Scientist: The starting design is a nanobody, numbered sequentially: QLQLVESGGGLVQAGGSMRLSCAASGFTFILVMGWHRQAPGKQRELVAKIADDIINYDDSVKGRFTISRDNTKNTVYLQMNSLKVEDTAVYYCAARIIIGGRAPRYWGQGTQVTVSS

Its target is a bacterial polyhydroxyalkanoic acid system protein: MAIDVIKTHGKTLEEAQKVADDLARDLADKFAVNYGWDGDTIVFERMGVHGEIDVNSEVVHVRAQLGFLLSYLEPAVEREVNRYLDEHFA

Folding the sequences together gives this model.
Amino acid sequence: MAIDVIKTHGKTLEEAQKVADDLARDLADKFAVNYGWDGDTIVFERMGVHGEIDVNSEVVHVRAQLGFLLSYLEPAVEREVNRYLDEHFA
Amino acid sequence: QLQLVESGGGLVQAGGSMRLSCAASGFTFILVMGWHRQAPGKQRELVAKIADDIINYDDSVKGRFTISRDNTKNTVYLQMNSLKVEDTAVYYCAARIIIGGRAPRYWGQGTQVTVSS
């Protein structure tokens, strides 16, 4: 996985899922991707992008891969993910 | 409704090859397709998945299995070479779509692959 970030949190599952959904929406808007929920996992999919956010009552785990043509965005995506997780899950 | 139809399973000698196919119908925008397998007494595990040019393989099949997709037909293939007895399992086609804020995963009925020594 090109991006693989885990953050512990002290939120309830519902609170963590709300924060994760806000993150997903921000990423979707910034990077022109779609997302949807499968149980406690957010999945991002578009041409050249696959991403997942797994949420449970203790951690949030963000994993993403970018295809060759989009790989130049990995540092920016990782930076945004880390910034958002630090800001909202700390 | 999304439907997945697998074909190509059966009995094969160790060291042999087999190709699985899975055709998806009933939906026009399928982003991720792939294969999972379930051996007796084990959990279903990912074998390979493909989303555009992003391909992932389980470590146990790298270099032996190749996933590919017909970009025009929502059909995914799994070429299995150098088969081993431990590859014996029911192989399930899987697809994921995003609809209505959900990302459900759909499964085929599965096809048995049996590798004999």

How does it sit?

Colleague: Its CDR1 rests on target E45, CDR2 covers the region around target G48 and Q65, and CDR3 pairs backbones with the target strand carrying W37. All structures and binding effects here are predicted, not measured.

Scientist: Binder L31 packs against target E45. Does L to Y at position 31 weaken or strengthen binding?

Colleague: It strengthens predicted binding, and this design becomes the template. The ring also reaches target R46 and M47, probably burying more surface.

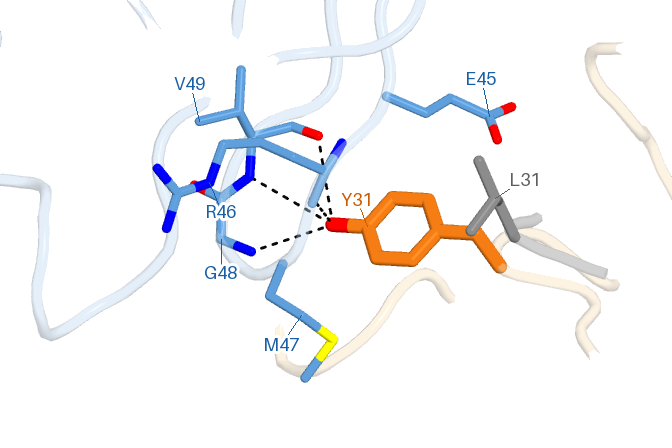
L to Y at position 31, old side chain gray and new orange, with target E45, R46 and M47 in blue. Dashes in these pictures mark polar contacts in a single prediction; the discussion ignores those that don't recur across predictions.

Scientist: Suppose we add V to E at position 32, A to S at 51 and D to S at 52. V32 touches target E45, A51 has no steady partner, and D52 contacts target M47 and G48. Is the binder poorer?

Colleague: No, it's predicted better, and all three carry forward. Binder S51 hydrogen-bonds to target E45, and S52 preserves the old contacts. That may outweigh E32 sitting near like-charged target E45 and binder K49 losing its bond to target H50, but no substitution is isolated.

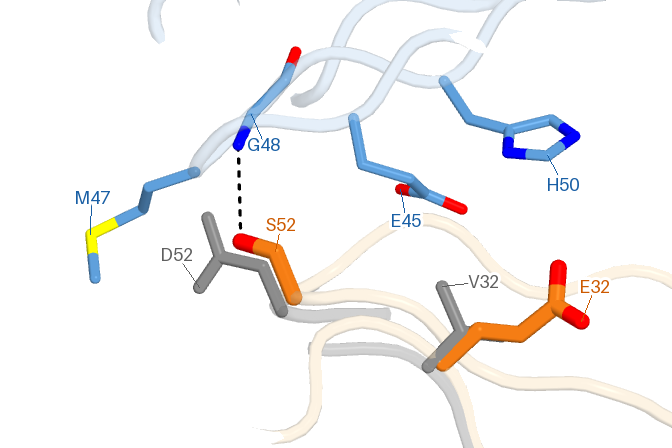
D to S at 52 and V to E at 32, near target E45 and G48.

Scientist: Binder E32 and S51 face target E45, and R105 grazes target D38. Is binding better or worse with E to L at position 32, S to H at 51 and R to S at 105?

Colleague: Far worse in prediction, with no reliable placement. Histidine may crowd serine's site.

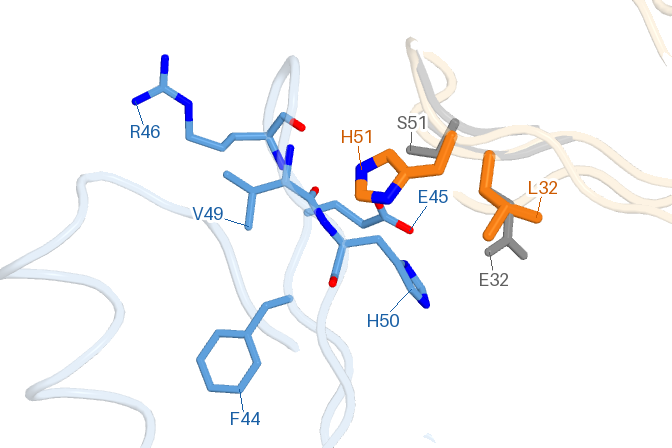
S to H at 51 and E to L at 32, overlaid on the earlier pose near target E45 and H50.

Scientist: Binder I30 lacks steady contacts, I55 brushes target Q65, and N56 hydrogen-bonds to it. Do I to S at position 30, I to T at 55 and N to I at 56 weaken or strengthen binding?

Colleague: They strengthen modelled binding, giving the next template. Binder I56 now lies against target M1, S30 and T55 gain no contacts, and E32 also neighbors target E52. The nonpolar contact may help, though its share is unknown.

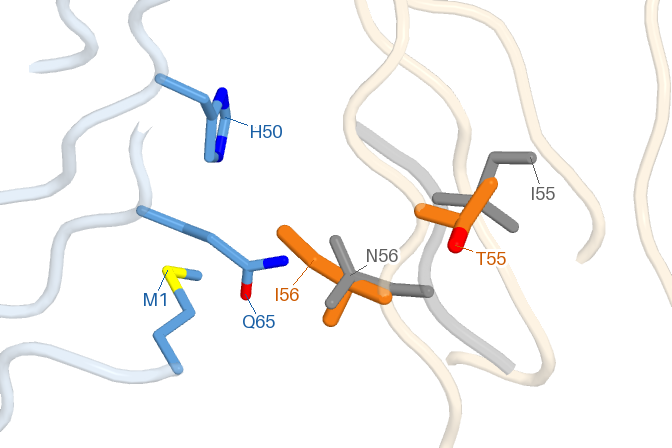
N to I at 56 and I to T at 55, near target M1 and Q65.

Scientist: Binder I54 nestles against target residues 48–50 and 65–67. Would I to V at position 54 make a poorer binder?

Colleague: Yes, a poorer one is predicted. Valine loses target L66 and G67, apparently too short, although binder T55 gains a backbone hydrogen bond to target Q65.

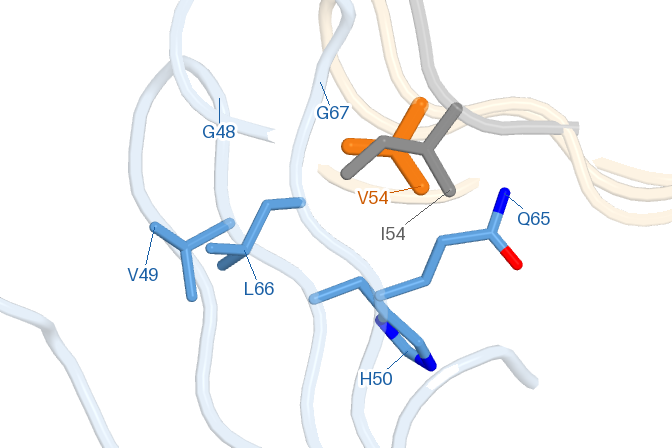
I to V at 54, near target H50, L66 and G67.

Scientist: In this template, K49 bonds to target H50 and E52, D53 to target F68's backbone, and R96 to target D38. Are K to Y at position 49, D to Y at 53 and R to V at 96 better or worse?

Colleague: Far worse, and the predicted pose is uncertain. Removing two salt bridges together may be responsible.

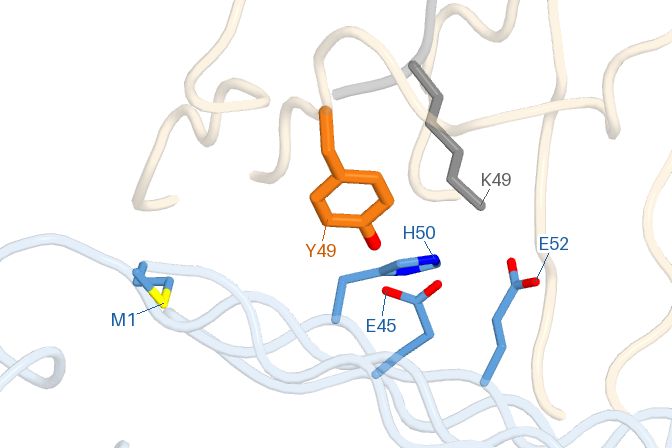
K to Y at 49, near target H50 and E52.

Scientist: Besides that bridge to D38, binder R96 touches target V43. Does R to L at position 96 weaken or strengthen binding?

Colleague: Neither; predicted binding is steady, and the template stays. Leucine retains only the V43 contact, suggesting the bridge is dispensable.

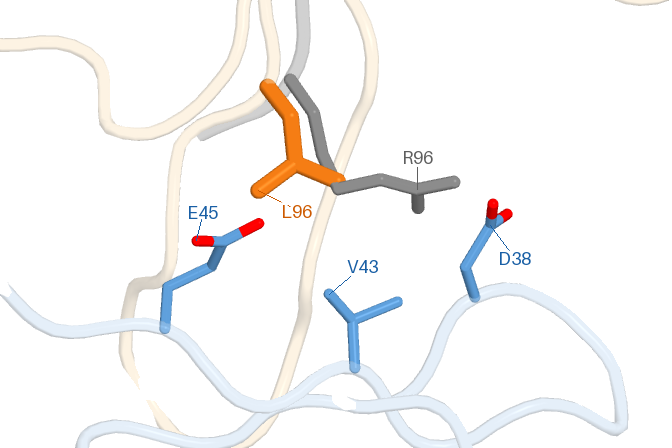
R to L at 96, near target D38 and V43.

Scientist: Suppose we take E to K at position 32 and S to D at 51, both beside target E45, plus A to G at 103, which contacts target G36, W37 and V43. A poorer binder?

Colleague: Yes, far poorer, without a dependable modelled pose. Aspartate may repel target E45, and glycine may loosen CDR3.

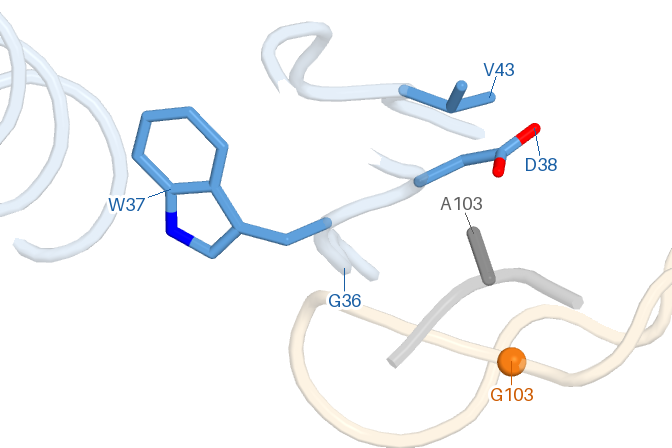
A to G at 103, overlaid on the earlier pose near target G36 and W37.

Scientist: Binder S51 bonds to target E45, I54 fills its patch, and I98 touches target N34, Y35 and E45. Tell me whether S to K at position 51, I to Q at 54 and I to V at 98 fare better or worse.

Colleague: Far worse; the prediction finds no convincing arrangement. Reduced hydrophobic packing is one possible cause.

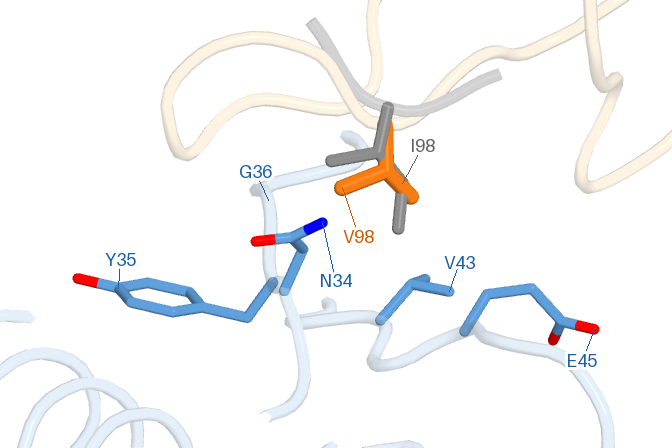
I to V at 98, near target N34 and Y35.

Scientist: Binder E32 sits near two target acids, E45 and E52. Does E to R at position 32 weaken or strengthen binding?

Colleague: It greatly weakens predicted binding, despite a salt bridge to target E52 and hydrogen bonds to E45 and H50. Binder S52 loses its bond to target G48, so arginine's bulk may displace CDR2.

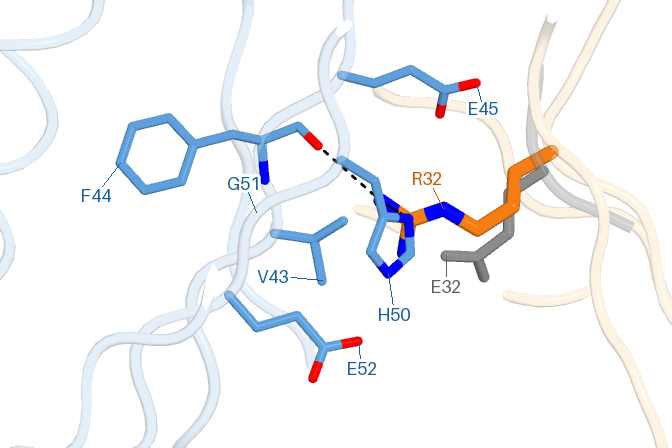
E to R at 32, near target E45, H50 and E52.

Scientist: Binder Y31 now only grazes target E45, S52 bonds to target G48, and R96 bridges to target D38. Would Y to F at position 31, S to E at 52 and R to K at 96 make it poorer?

Colleague: Yes, much poorer, as computed. Phenylalanine meets target E45, glutamate meets target M47, and lysine keeps the bridge. However, binder D53 releases target G67 and F68, suggesting CDR2 shifts.

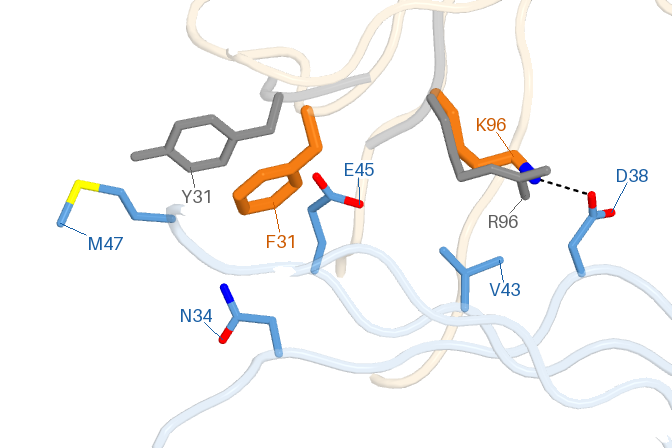
Y to F at 31 and R to K at 96, near target D38 and E45.

Scientist: Binder R105 skims target D38. Is R to N at position 105 better or worse?

Colleague: Neither; predicted binding looks about equal, so R105 stays. Asparagine is similarly peripheral, which probably explains it, though binder Y31 gains target R46 and E32 bonds to target H50.

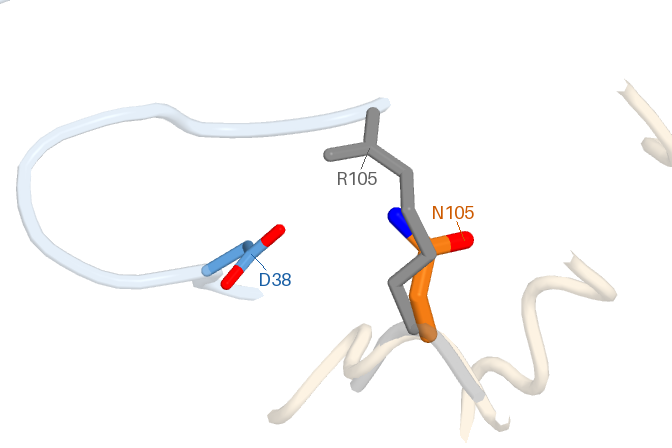
R to N at 105, near target D38.

Scientist: Binder Y31 and E32 neighbor target E45, while P104 has no steady contact. Do Y to S at position 31, E to S at 32 and P to K at 104 weaken or strengthen binding?

Colleague: They sharply weaken modelled binding. Both serines hardly reach target E45. Binder R96 gains a bridge to target E52, but S52 loses its bond to target G48, perhaps reflecting poorer seating.

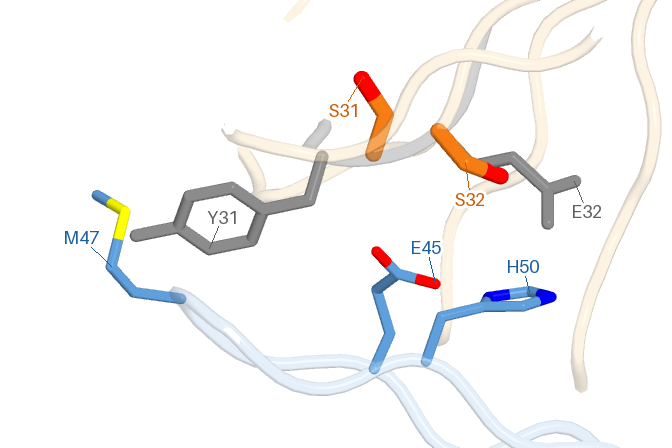
Y to S at 31 and E to S at 32, near target E45 and M47.

Scientist: Suppose we have S to N at position 51, G to H at 101 and R to Y at 102. S51 bonds to target E45, G101 pairs with target W37, and R102 brushes target G36 and W37. Is that poorer?

Colleague: Yes, far poorer in prediction. Those CDR3 contacts persist, but asparagine bonds to the backbone of target R46, G48 and V49 instead. Binder S52 loses its G48 bond and I56 leaves target M1, so CDR2 may be pushed aside.

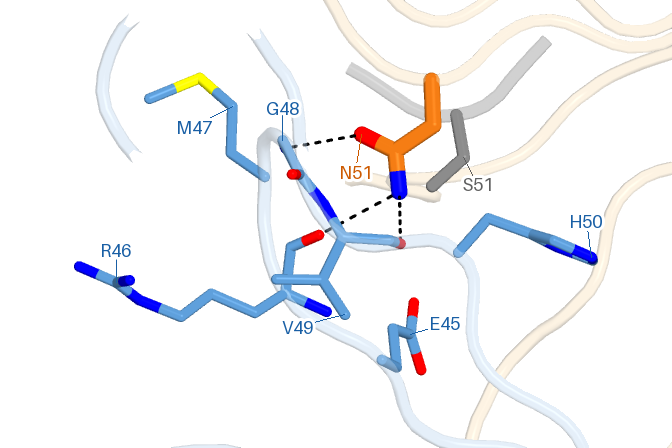
S to N at 51, near target R46, G48 and V49.

Scientist: Binder R96, I98 and R102 lie along target residues 34–38. Are R to K at position 96, I to R at 98 and R to L at 102 better or worse?

Colleague: Far worse, with no trustworthy computed pose. Arginine may fit isoleucine's site badly, but blame can't be assigned.

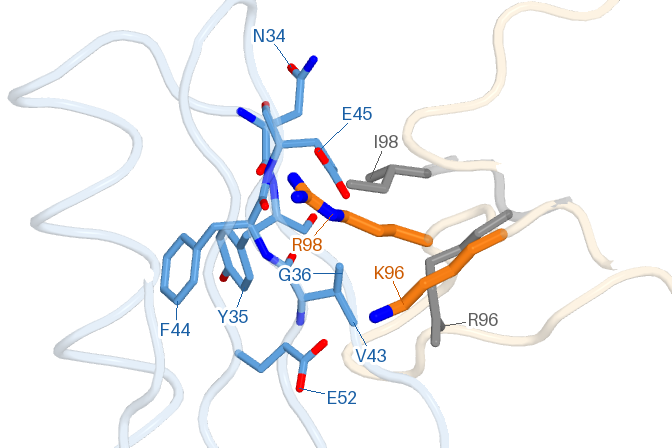
I to R at 98 and R to K at 96, overlaid on the earlier pose near target Y35 and D38.

Scientist: Binder S30 lacks steady partners, E32 faces the target acids, and S52 bonds to target G48. Do S to T at position 30, E to R at 32 and S to D at 52 weaken or strengthen binding?

Colleague: They weaken predicted binding greatly. Threonine grazes target E45, arginine bridges to target E52, and aspartate keeps the G48 bond. Binder S51 loses target E45, so arginine may again disturb CDR2.

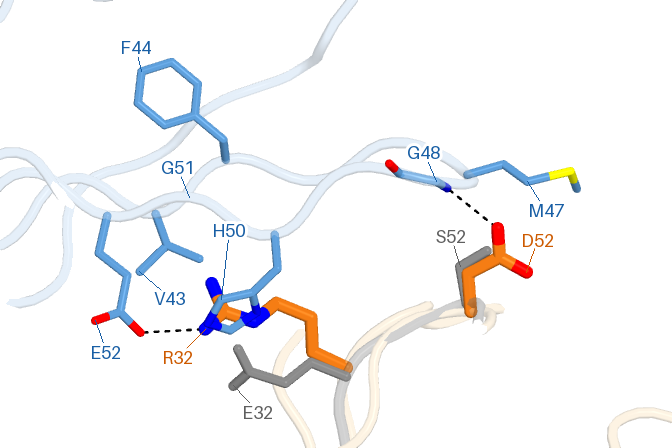
E to R at 32 and S to D at 52, near target G48 and E52.

Scientist: Binder E32 and K49 flank target E52, and I54 reaches target L66 and G67. Would E to Y at position 32, K to R at 49 and I to L at 54 make it poorer?

Colleague: Yes, much poorer, as modelled. Tyrosine scarcely meets target E45, arginine rests on target H50 without lysine's bonds, and leucine covers less. Binder S52 and D53 lose their hydrogen bonds, probably outweighing R105's new bridge to target D38.

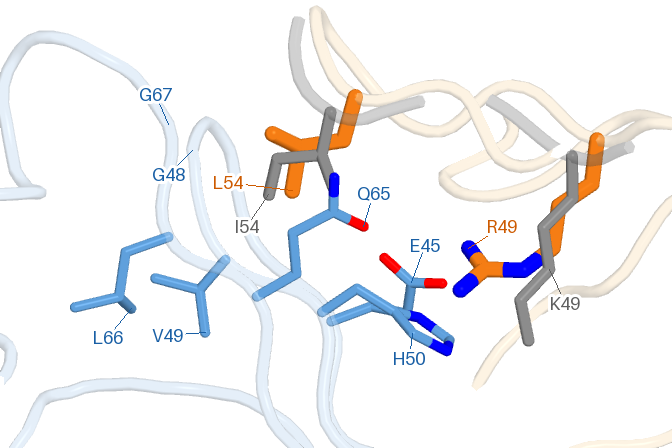
I to L at 54 and K to R at 49, near target H50 and Q65.

Scientist: Binder E32 and I98 adjoin target E45, and R96 pairs with target D38. Is binding better or worse with E to D at position 32, R to D at 96 and I to V at 98?

Colleague: Far worse in prediction, and the placement is unresolved. Binder D96 may repel target D38.

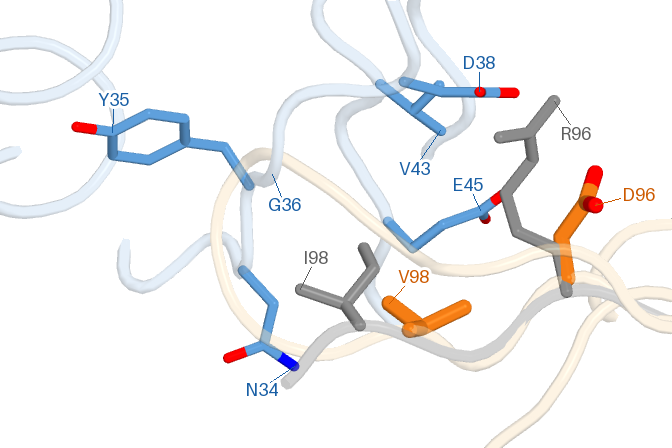
I to V at 98 and R to D at 96, overlaid on the earlier pose near target Y35 and D38.

Scientist: Which design is best overall?

Colleague: The template carrying S30, Y31, E32, S51, S52, T55 and I56, confidently placed and predicted to bind far better than the start: QLQLVESGGGLVQAGGSMRLSCAASGFTFSYEMGWHRQAPGKQRELVAKISSDITIYDDSVKGRFTISRDNTKNTVYLQMNSLKVEDTAVYYCAARIIIGGRAPRYWGQGTQVTVSS

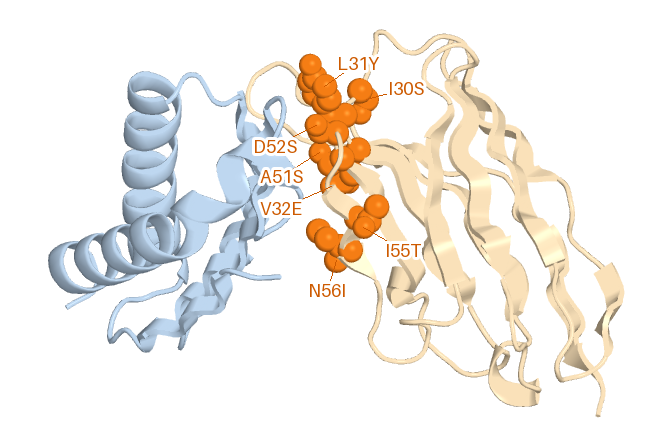
The final complex, target pale blue and binder pale orange, with changed side chains as orange spheres.

Scientist: What does this target want from a binder?

Colleague: The predictions favor a closely fitted CDR2, with isoleucine at 54 spanning the patch between target G48 and G67, and tyrosine over leucine at CDR1's position 31. With less direct evidence, they favor lysine at 49 for target E52, small hydrogen-bonding residues at 51 and 52, aspartate at 53 and a nonpolar residue at 56. In CDR3, I98 supplies packing, G101 and A103 pair with target W37, and position 96 accepts arginine or leucine. They disfavor shortening I54, arginine at 32 despite its inviting charge, and combinations that enlarge 51 or break CDR2's bonds to the target backbone.